# A nanobody at the loops of a deaminase

The starting design was a 116-residue nanobody that sat against a patch of loops on its target, 2-iminobutanoate/2-iminopropanoate deaminase.

Target sequence: MSSLVRKVISTAKAPAAIGPYSQAVQVDRTVYVSGQVGLDPSSGKLVPGGVVEETKQALTNMGEILKAAGCDFTNVVKTTVLLADMNDFTTVNEIYKQYFKSNFPARAAYQVAALPLGSRVEIEAIAVQGPLSIATL

Starting nanobody: EVQLVESGGGLVQPGRSLTLSCAASGFTVSTNVMGWYRQAPGKQRELVAAIGGGNTFYADSVKGRFTISRDNAKNSIYLQMNSLRPEDTALYYCAAGSDRFLFSYWGQGTQVTVSS

Predicted complex (target, then binder):
Amino acid sequence: MSSLVRKVISTAKAPAAIGPYSQAVQVDRTVYVSGQVGLDPSSGKLVPGGVVEETKQALTNMGEILKAAGCDFTNVVKTTVLLADMNDFTTVNEIYKQYFKSNFPARAAYQVAALPLGSRVEIEAIAVQGPLSIATL
Amino acid sequence: EVQLVESGGGLVQPGRSLTLSCAASGFTVSTNVMGWYRQAPGKQRELVAAIGGGNTFYADSVKGRFTISRDNAKNSIYLQMNSLRPEDTALYYCAAGSDRFLFSYWGQGTQVTVSS
């Protein structure tokens, strides 16, 4: 009897997973990407510029982890967008559209009481390694 | 009560090595996140290295020269500093926390001075 392989995904181009978690974990073709905040991977600090720059950096970090898993943003089927303030959602969404351009992932977006390091945004994802066909009628 | 006690600082010549130690009490090193920060006079405290969850982090300025490690039996962490430079001169702090550079506990620091 064979078992499914659990594979840790790691890249130096995204913030190191310092704590009881992985940057991503893959089982079969499914990739579970840890929530990304606006951390600069080289300094370990939040990027300056508030929610705009933090969203760009969070999605850049996600992109590097996806790449390490043999994926890109088109492989993402689910996102969860965590906000420090729901009033930032329109701003976050305009940036999000630069990365998720078509065949949009399923999504939850909501405000939380606090995010790590006082972040304004955190985004997690589930991706499925390709190739993926788009169903039509 | 959590206590973090650093030792091993001193005056060293450029190009030499030094090992810093941090003994923890009231806090379990093996299951948490530990780090080394440094602060030069007039500068902000900066993260130098961290260890936790089977991973390490190093600031770019120290990669390849410094190594963080831990000894679970002694409930301690270490910073091996090789090829020291004058710009490594700083007060070095041990820090402890549970996740993602969220450090709640700090030592008093040990001075490292690199000069001729």

With each chain numbered sequentially, the nanobody's Val33, Phe57 and Phe101 gathered around target Ile18. In CDR2, Asn55 hydrogen-bonded to the backbone of target Ala17, while the nearby framework residue Asp60 rested against target Ser42. CDR3 also reached the target's Tyr21, Pro116 and Leu117.

A script chose each round's mutations and applied them to the best design so far, the parent sequence. Every structure and effect on binding came from a computational model's assessment of the interface, and none was measured.

## The tip of CDR3

Round 1 put isoleucine in place of Arg100, arginine in place of Phe101 and threonine in place of Leu102. Arg100 had shared a backbone hydrogen bond with target Ile18 and leaned on target Tyr21 and Pro116. Phe101 had touched target Ile18, and Leu102 target Leu117. With these mutations, the nanobody was predicted to grip the target better, and it became the parent sequence.

Ile100 kept the backbone bond and nestled against target Ile18, Arg101 reached target Pro116 and Leu117, and Thr102 made no lasting contact. Elsewhere, Phe57 picked up target Ala16 and Asp99 met target Tyr21. Pairing two hydrophobic isoleucines may have helped, but no single mutation could be credited.

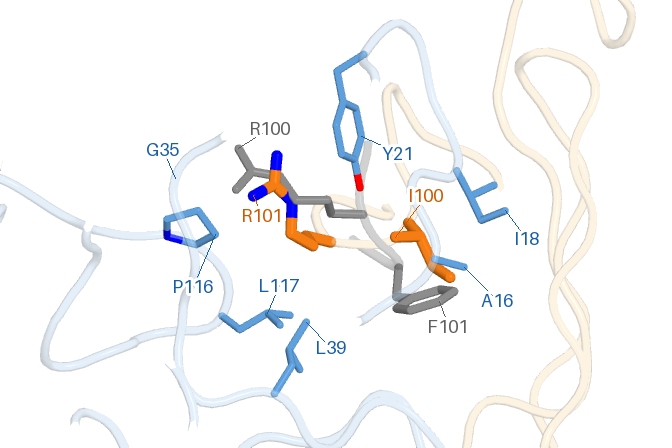
Isoleucine in place of Arg100 and arginine in place of Phe101, with old side chains gray, new ones orange and target residues, including Ile18, Pro116 and Leu117, blue. The close-ups each come from a single predicted structure, whose polar contacts are dashed; the text goes by what most predictions agree on, which may be fewer bonds.

Round 2 tried isoleucine in place of Ser98, which grazed target Gly19 and Pro20, and asparagine in place of Ile100, the partner of target Ile18. Per the model, the pair probably lowered affinity sharply, and it was dropped. No reliable bound arrangement emerged. A polar amide may have suited Ile18 poorly, or the bulkier residue at 98 may have crowded the loop.

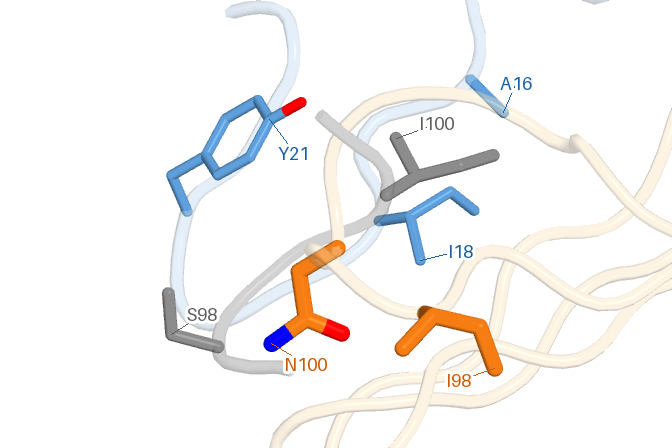
Asparagine in place of Ile100 and isoleucine in place of Ser98, near target Ala16, Ile18 and Tyr21.

## CDR2 and the contact with target Tyr21

Round 3 combined glycine in place of Ala50, aspartate in place of Ala59 and glycine in place of Asp99. The alanines had brushed target Ile18 and Ser42, respectively, while Asp99 lay against target Tyr21. In silico, predicted affinity declined steeply relative to the parent sequence, which was retained. The model could not place the variant with confidence, leaving no contacts to separate the three effects.

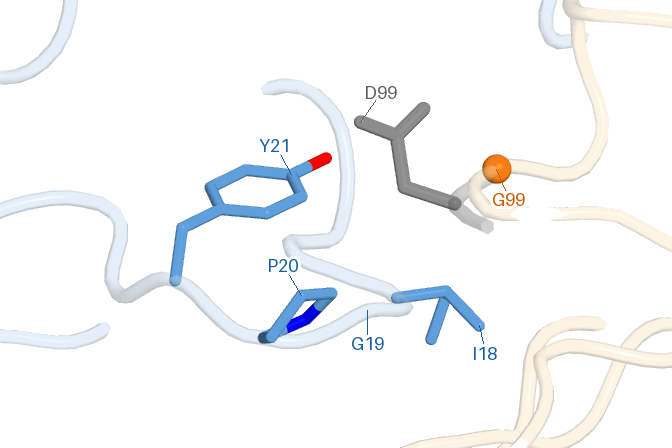
Glycine in place of Asp99, overlaid on the parent's pose beside target Ile18, Gly19, Pro20 and Tyr21.

Round 4 tested glycine in place of Asp99 alone, removing the side chain beside target Tyr21. With that glycine present, predicted binding fell a long way, and the mutation was discarded. The complex was again uncertain, so this change could have been enough to explain round 3. Glycine probably gave up the tyrosine contact and made CDR3 too flexible to hold its shape.

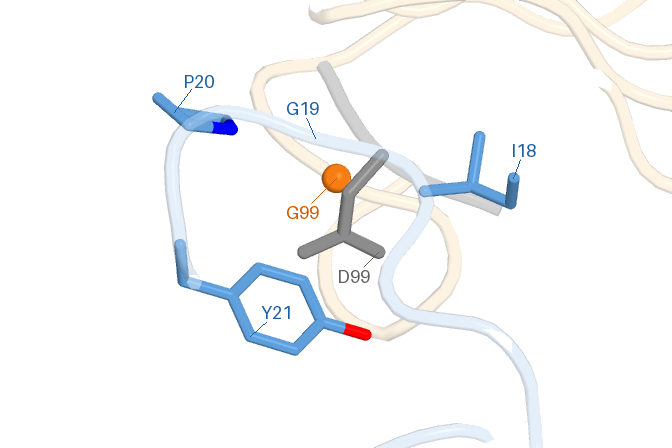
Glycine in place of Asp99, with the target stretch from Ile18 to Tyr21.

Round 5 introduced aspartate in place of Gly54, which had no regular partner on the target, and lysine in place of Asn55, which bonded to the backbone of target Ala17. In simulations of the complex, this variant was predicted to bind more favorably than the parent sequence, and both mutations were carried forward.

Lys55 kept the Ala17 bond, added one to the backbone of target Tyr21 and lay against target Ile18. Lysine's long hydrocarbon stem can cover a hydrophobic neighbor while its amino group reaches backbone carbonyls. That made it a plausible contributor, although Asp54, still without a stable contact, could have influenced the loop's shape.

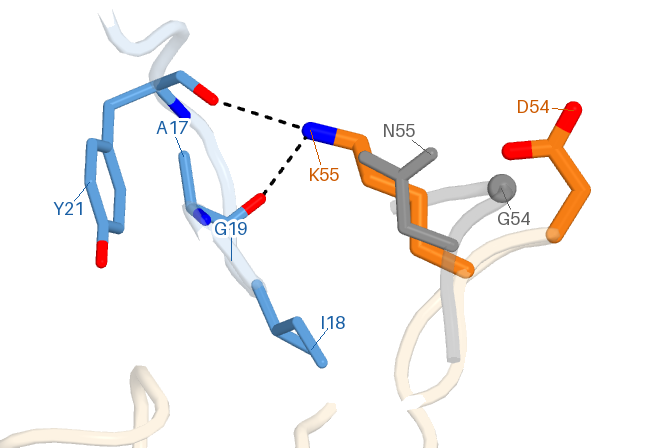
Lysine in place of Asn55 and aspartate in place of Gly54, near target Ala17, Ile18 and Tyr21.

Round 6 put arginine in place of Ala50, which only skimmed target Ile18. With this mutation, the nanobody was predicted to grip far worse, so alanine stayed. There was no dependable pose to inspect, but a long, charged side chain probably fitted badly so close to the hydrophobic cluster.

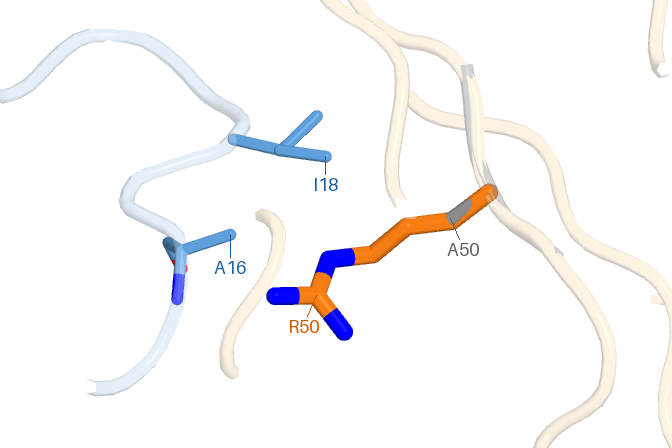
Arginine in place of Ala50, overlaid on the parent's pose near target Ala16 and Ile18.

## CDR3 between target Leu117 and Ile18

Round 7 tried tryptophan in place of Phe103, a residue with no consistent target contact. Per the model, this probably boosted affinity, and it joined the parent sequence. Trp103 made only glancing contact with target Leu117, but Arg101 gained a hydrogen bond to the backbone of target Gly35. The larger ring may have acted indirectly, settling CDR3 so that the arginine was better aimed.

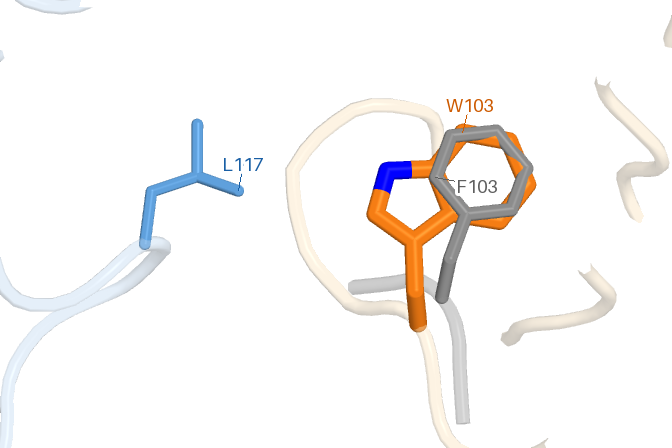
Tryptophan in place of Phe103, beside target Leu117.

Round 8 put arginine in place of Ile100, which held target Ile18 through both packing and a backbone bond. In silico, predicted affinity dropped far below that of the parent sequence, and isoleucine was kept. The variant had no convincing placement, even though arginine had made the same backbone bond in the starting design. Its cost probably depended on the new surroundings, where Phe101 no longer covered Ile18, and Arg101 and Lys55 had added positive charge.

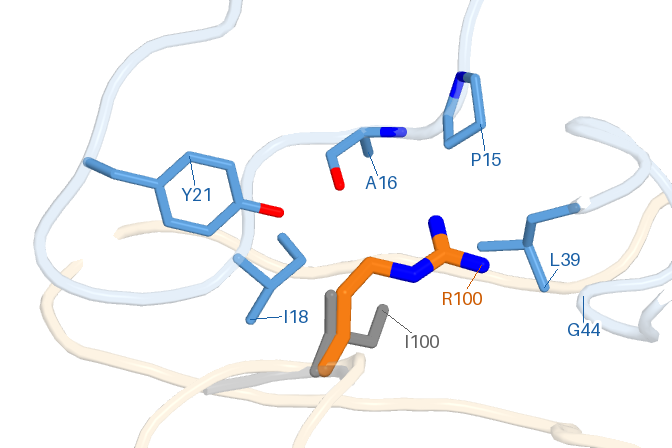
Arginine in place of Ile100, with target residues including Ala16, Ile18, Tyr21 and Leu39.

Round 9 tested leucine in place of Ile100, at the same contact with target Ile18. With leucine there, computed binding fell sharply, and the parent sequence stood. The model settled on no clear complex. Because the two side chains are hydrophobic isomers, shape was the likely difference: isoleucine branches next to the backbone and favors an extended conformation, which may have supported the bond to Ile18.

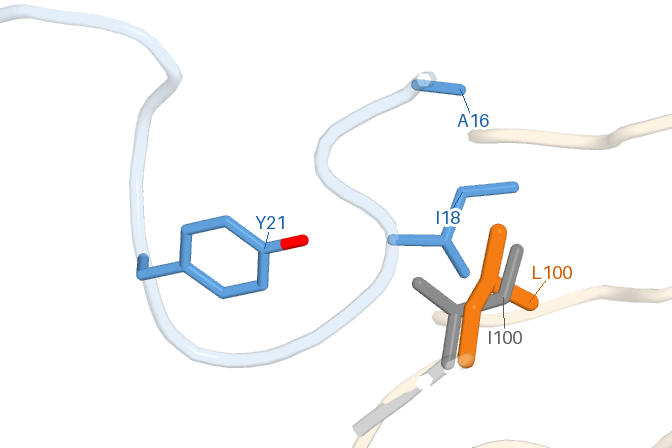
Leucine in place of Ile100, near target Ala16, Ile18 and Tyr21.

## The target's Ser42 to Gly44 loop and its neighbors

Round 10 introduced proline in place of Ala59, which lightly touched target Ser42 and Ser43. In simulations, the variant was predicted to bind far more favorably than the parent sequence, and so replaced it. Pro59 now sat firmly against target Ser43. Its ring probably supplied a compact packing surface while stiffening the backbone next to Asp60.

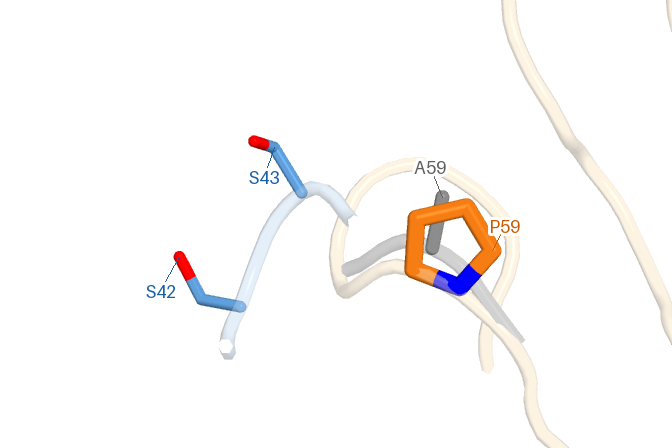
Proline in place of Ala59, beside target Ser42 and Ser43.

Round 11 combined phenylalanine in place of Ile51, valine in place of Lys55 and methionine in place of Asp99. Ile51 had grazed target Ile18, Lys55 had engaged target Ala17 and Ile18, and Asp99 had rested on target Tyr21. With these mutations, the predicted grip was much worse, and none was kept. No trustworthy pose emerged. Valine lacks lysine's reach and hydrogen-bonding tip, but either of the other changes could also have been responsible.

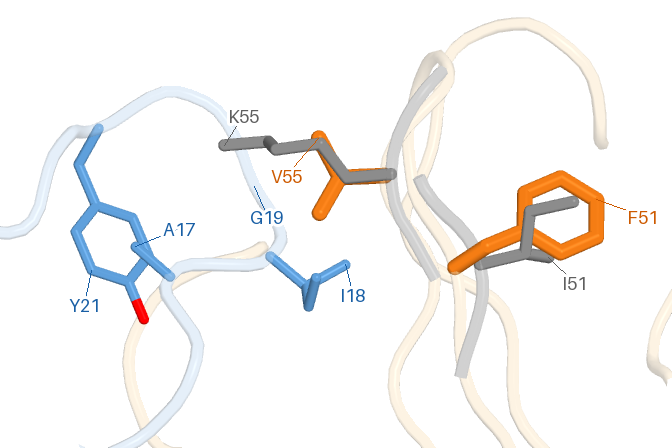
Valine in place of Lys55 and phenylalanine in place of Ile51, overlaid on the parent's pose near target Ala17, Ile18 and Tyr21.

Round 12 put isoleucine in place of Phe57, which spanned target Ala16, Ile18 and Gly44, and threonine in place of Pro59, the partner of target Ser43. Per the model, the pair probably cut affinity greatly, and it was set aside. The binding geometry was unresolved. Losing a broad ring that bridged two target loops may have mattered, as may losing proline's rigidity.

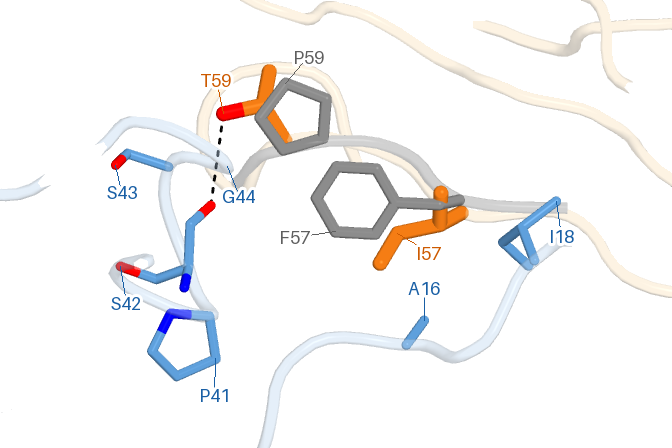
Isoleucine in place of Phe57 and threonine in place of Pro59, with target Ala16, Ile18 and Pro41 through Gly44.

## Across the CDR2 and CDR3 face

Round 13 tried glycine in place of Lys55, methionine in place of Ile100 and serine in place of Arg101. Lys55 and Ile100 held the target's Ala17 and Ile18 segment. Arg101 by then touched target Leu39, Pro116 and Leu117, bonded to the Gly35 backbone and formed a salt bridge with target Glu122.

In silico, predicted affinity declined heavily, leaving the parent sequence unchanged. The model found no secure docking. Serine could hardly have replaced arginine's reach or charge, though its effect was not isolated.

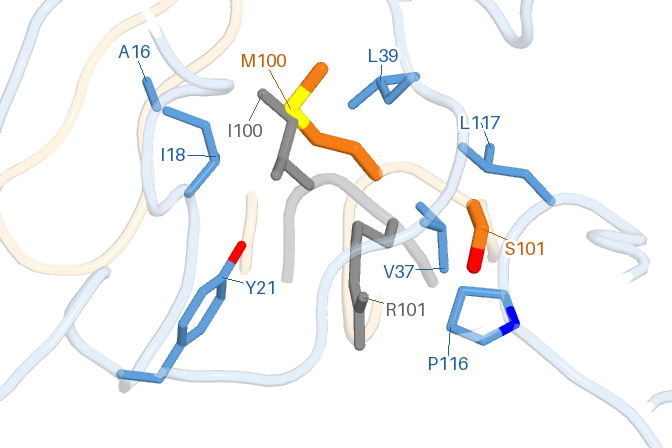
Serine in place of Arg101 and methionine in place of Ile100, near target Ile18, Leu39, Pro116 and Leu117.

Round 14 brought alanine in place of Pro59, arginine in place of Ile100 and tryptophan in place of Arg101, changing the partners of target Ser43, Ile18 and Glu122, respectively. With all three present, predicted binding fell steeply, and the variant was dropped. Its position on the target was uncertain. Ala59 and Arg100 had already compared poorly in rounds 10 and 8, so little could be concluded about tryptophan, although it cannot form a salt bridge.

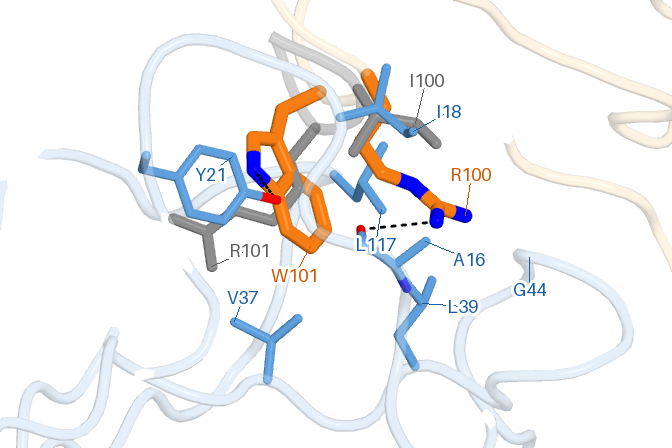
Tryptophan in place of Arg101 and arginine in place of Ile100, near target Ile18, Val37, Leu39 and Leu117.

Round 15 put leucine in place of both Ile51, at the fringe of target Ile18, and Pro59, against target Ser43. In simulations, this variant was predicted to bind far less favorably than the parent sequence and was not adopted.

Both leucines kept their predecessors' contacts. Lys55 gained a hydrogen bond to the backbone of target Gly19, while Phe57 lost touch with target Gly44. These modest shifts did not explain so large a drop, though the loss of proline's stiffness may have contributed.

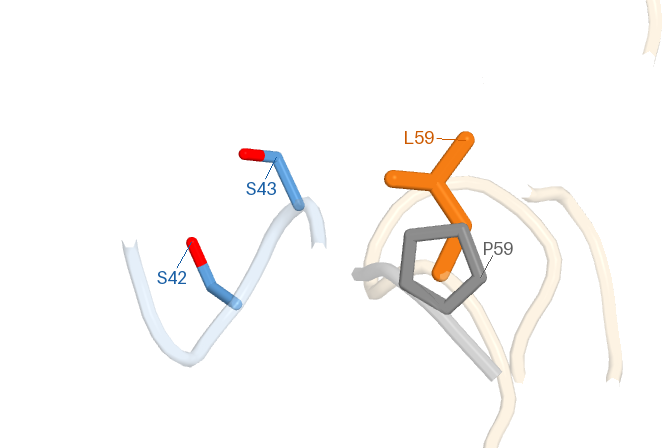
Leucine in place of Pro59, beside target Ser42 and Ser43.

## The whole interface

The best design was the one from round 10: EVQLVESGGGLVQPGRSLTLSCAASGFTVSTNVMGWYRQAPGKQRELVAAIGGDKTFYPDSVKGRFTISRDNAKNSIYLQMNSLRPEDTALYYCAAGSDIRTWSYWGQGTQVTVSS

It carried Asp54, Lys55, Pro59, Ile100, Arg101, Thr102 and Trp103, and was predicted to bind far better than the starting nanobody. Its confidently modelled interface extended to the framework, where Glu46 formed a salt bridge with target Lys45 and Asp60 shared a backbone hydrogen bond with target Ser42.

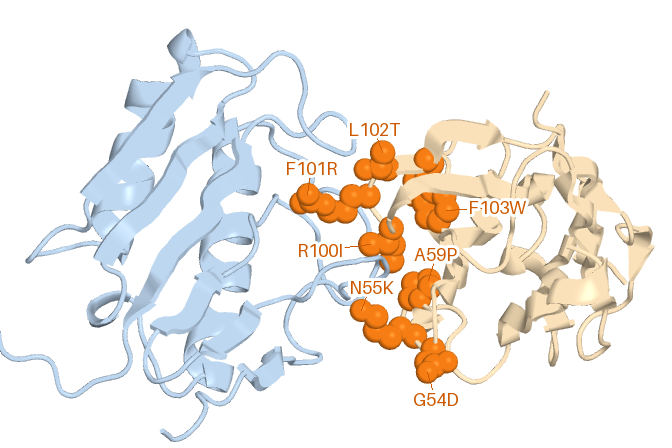
The final complex, with the target pale blue, the nanobody pale orange and side chains that differ from the start as orange spheres.

The predictions favored a binder that surrounded target Ile18 with Val33, an aromatic Phe57 and a β-branched Ile100, while bonding to that loop's backbone through position 100 and a long Lys55. The favored design also set a rigid proline at 59 against target Ser43, aspartate at 99 against target Tyr21, and a long, positive arginine at 101 toward target Gly35 and Glu122, apparently supported by tryptophan at 103.

The clearest changes to avoid in this setting were arginine at 50, glycine at 99, and arginine or even leucine at 100. Replacements for Ile51, Lys55, Phe57 and Arg101 were also disfavored, but only in combinations, so the predicted needs of those positions remained less certain.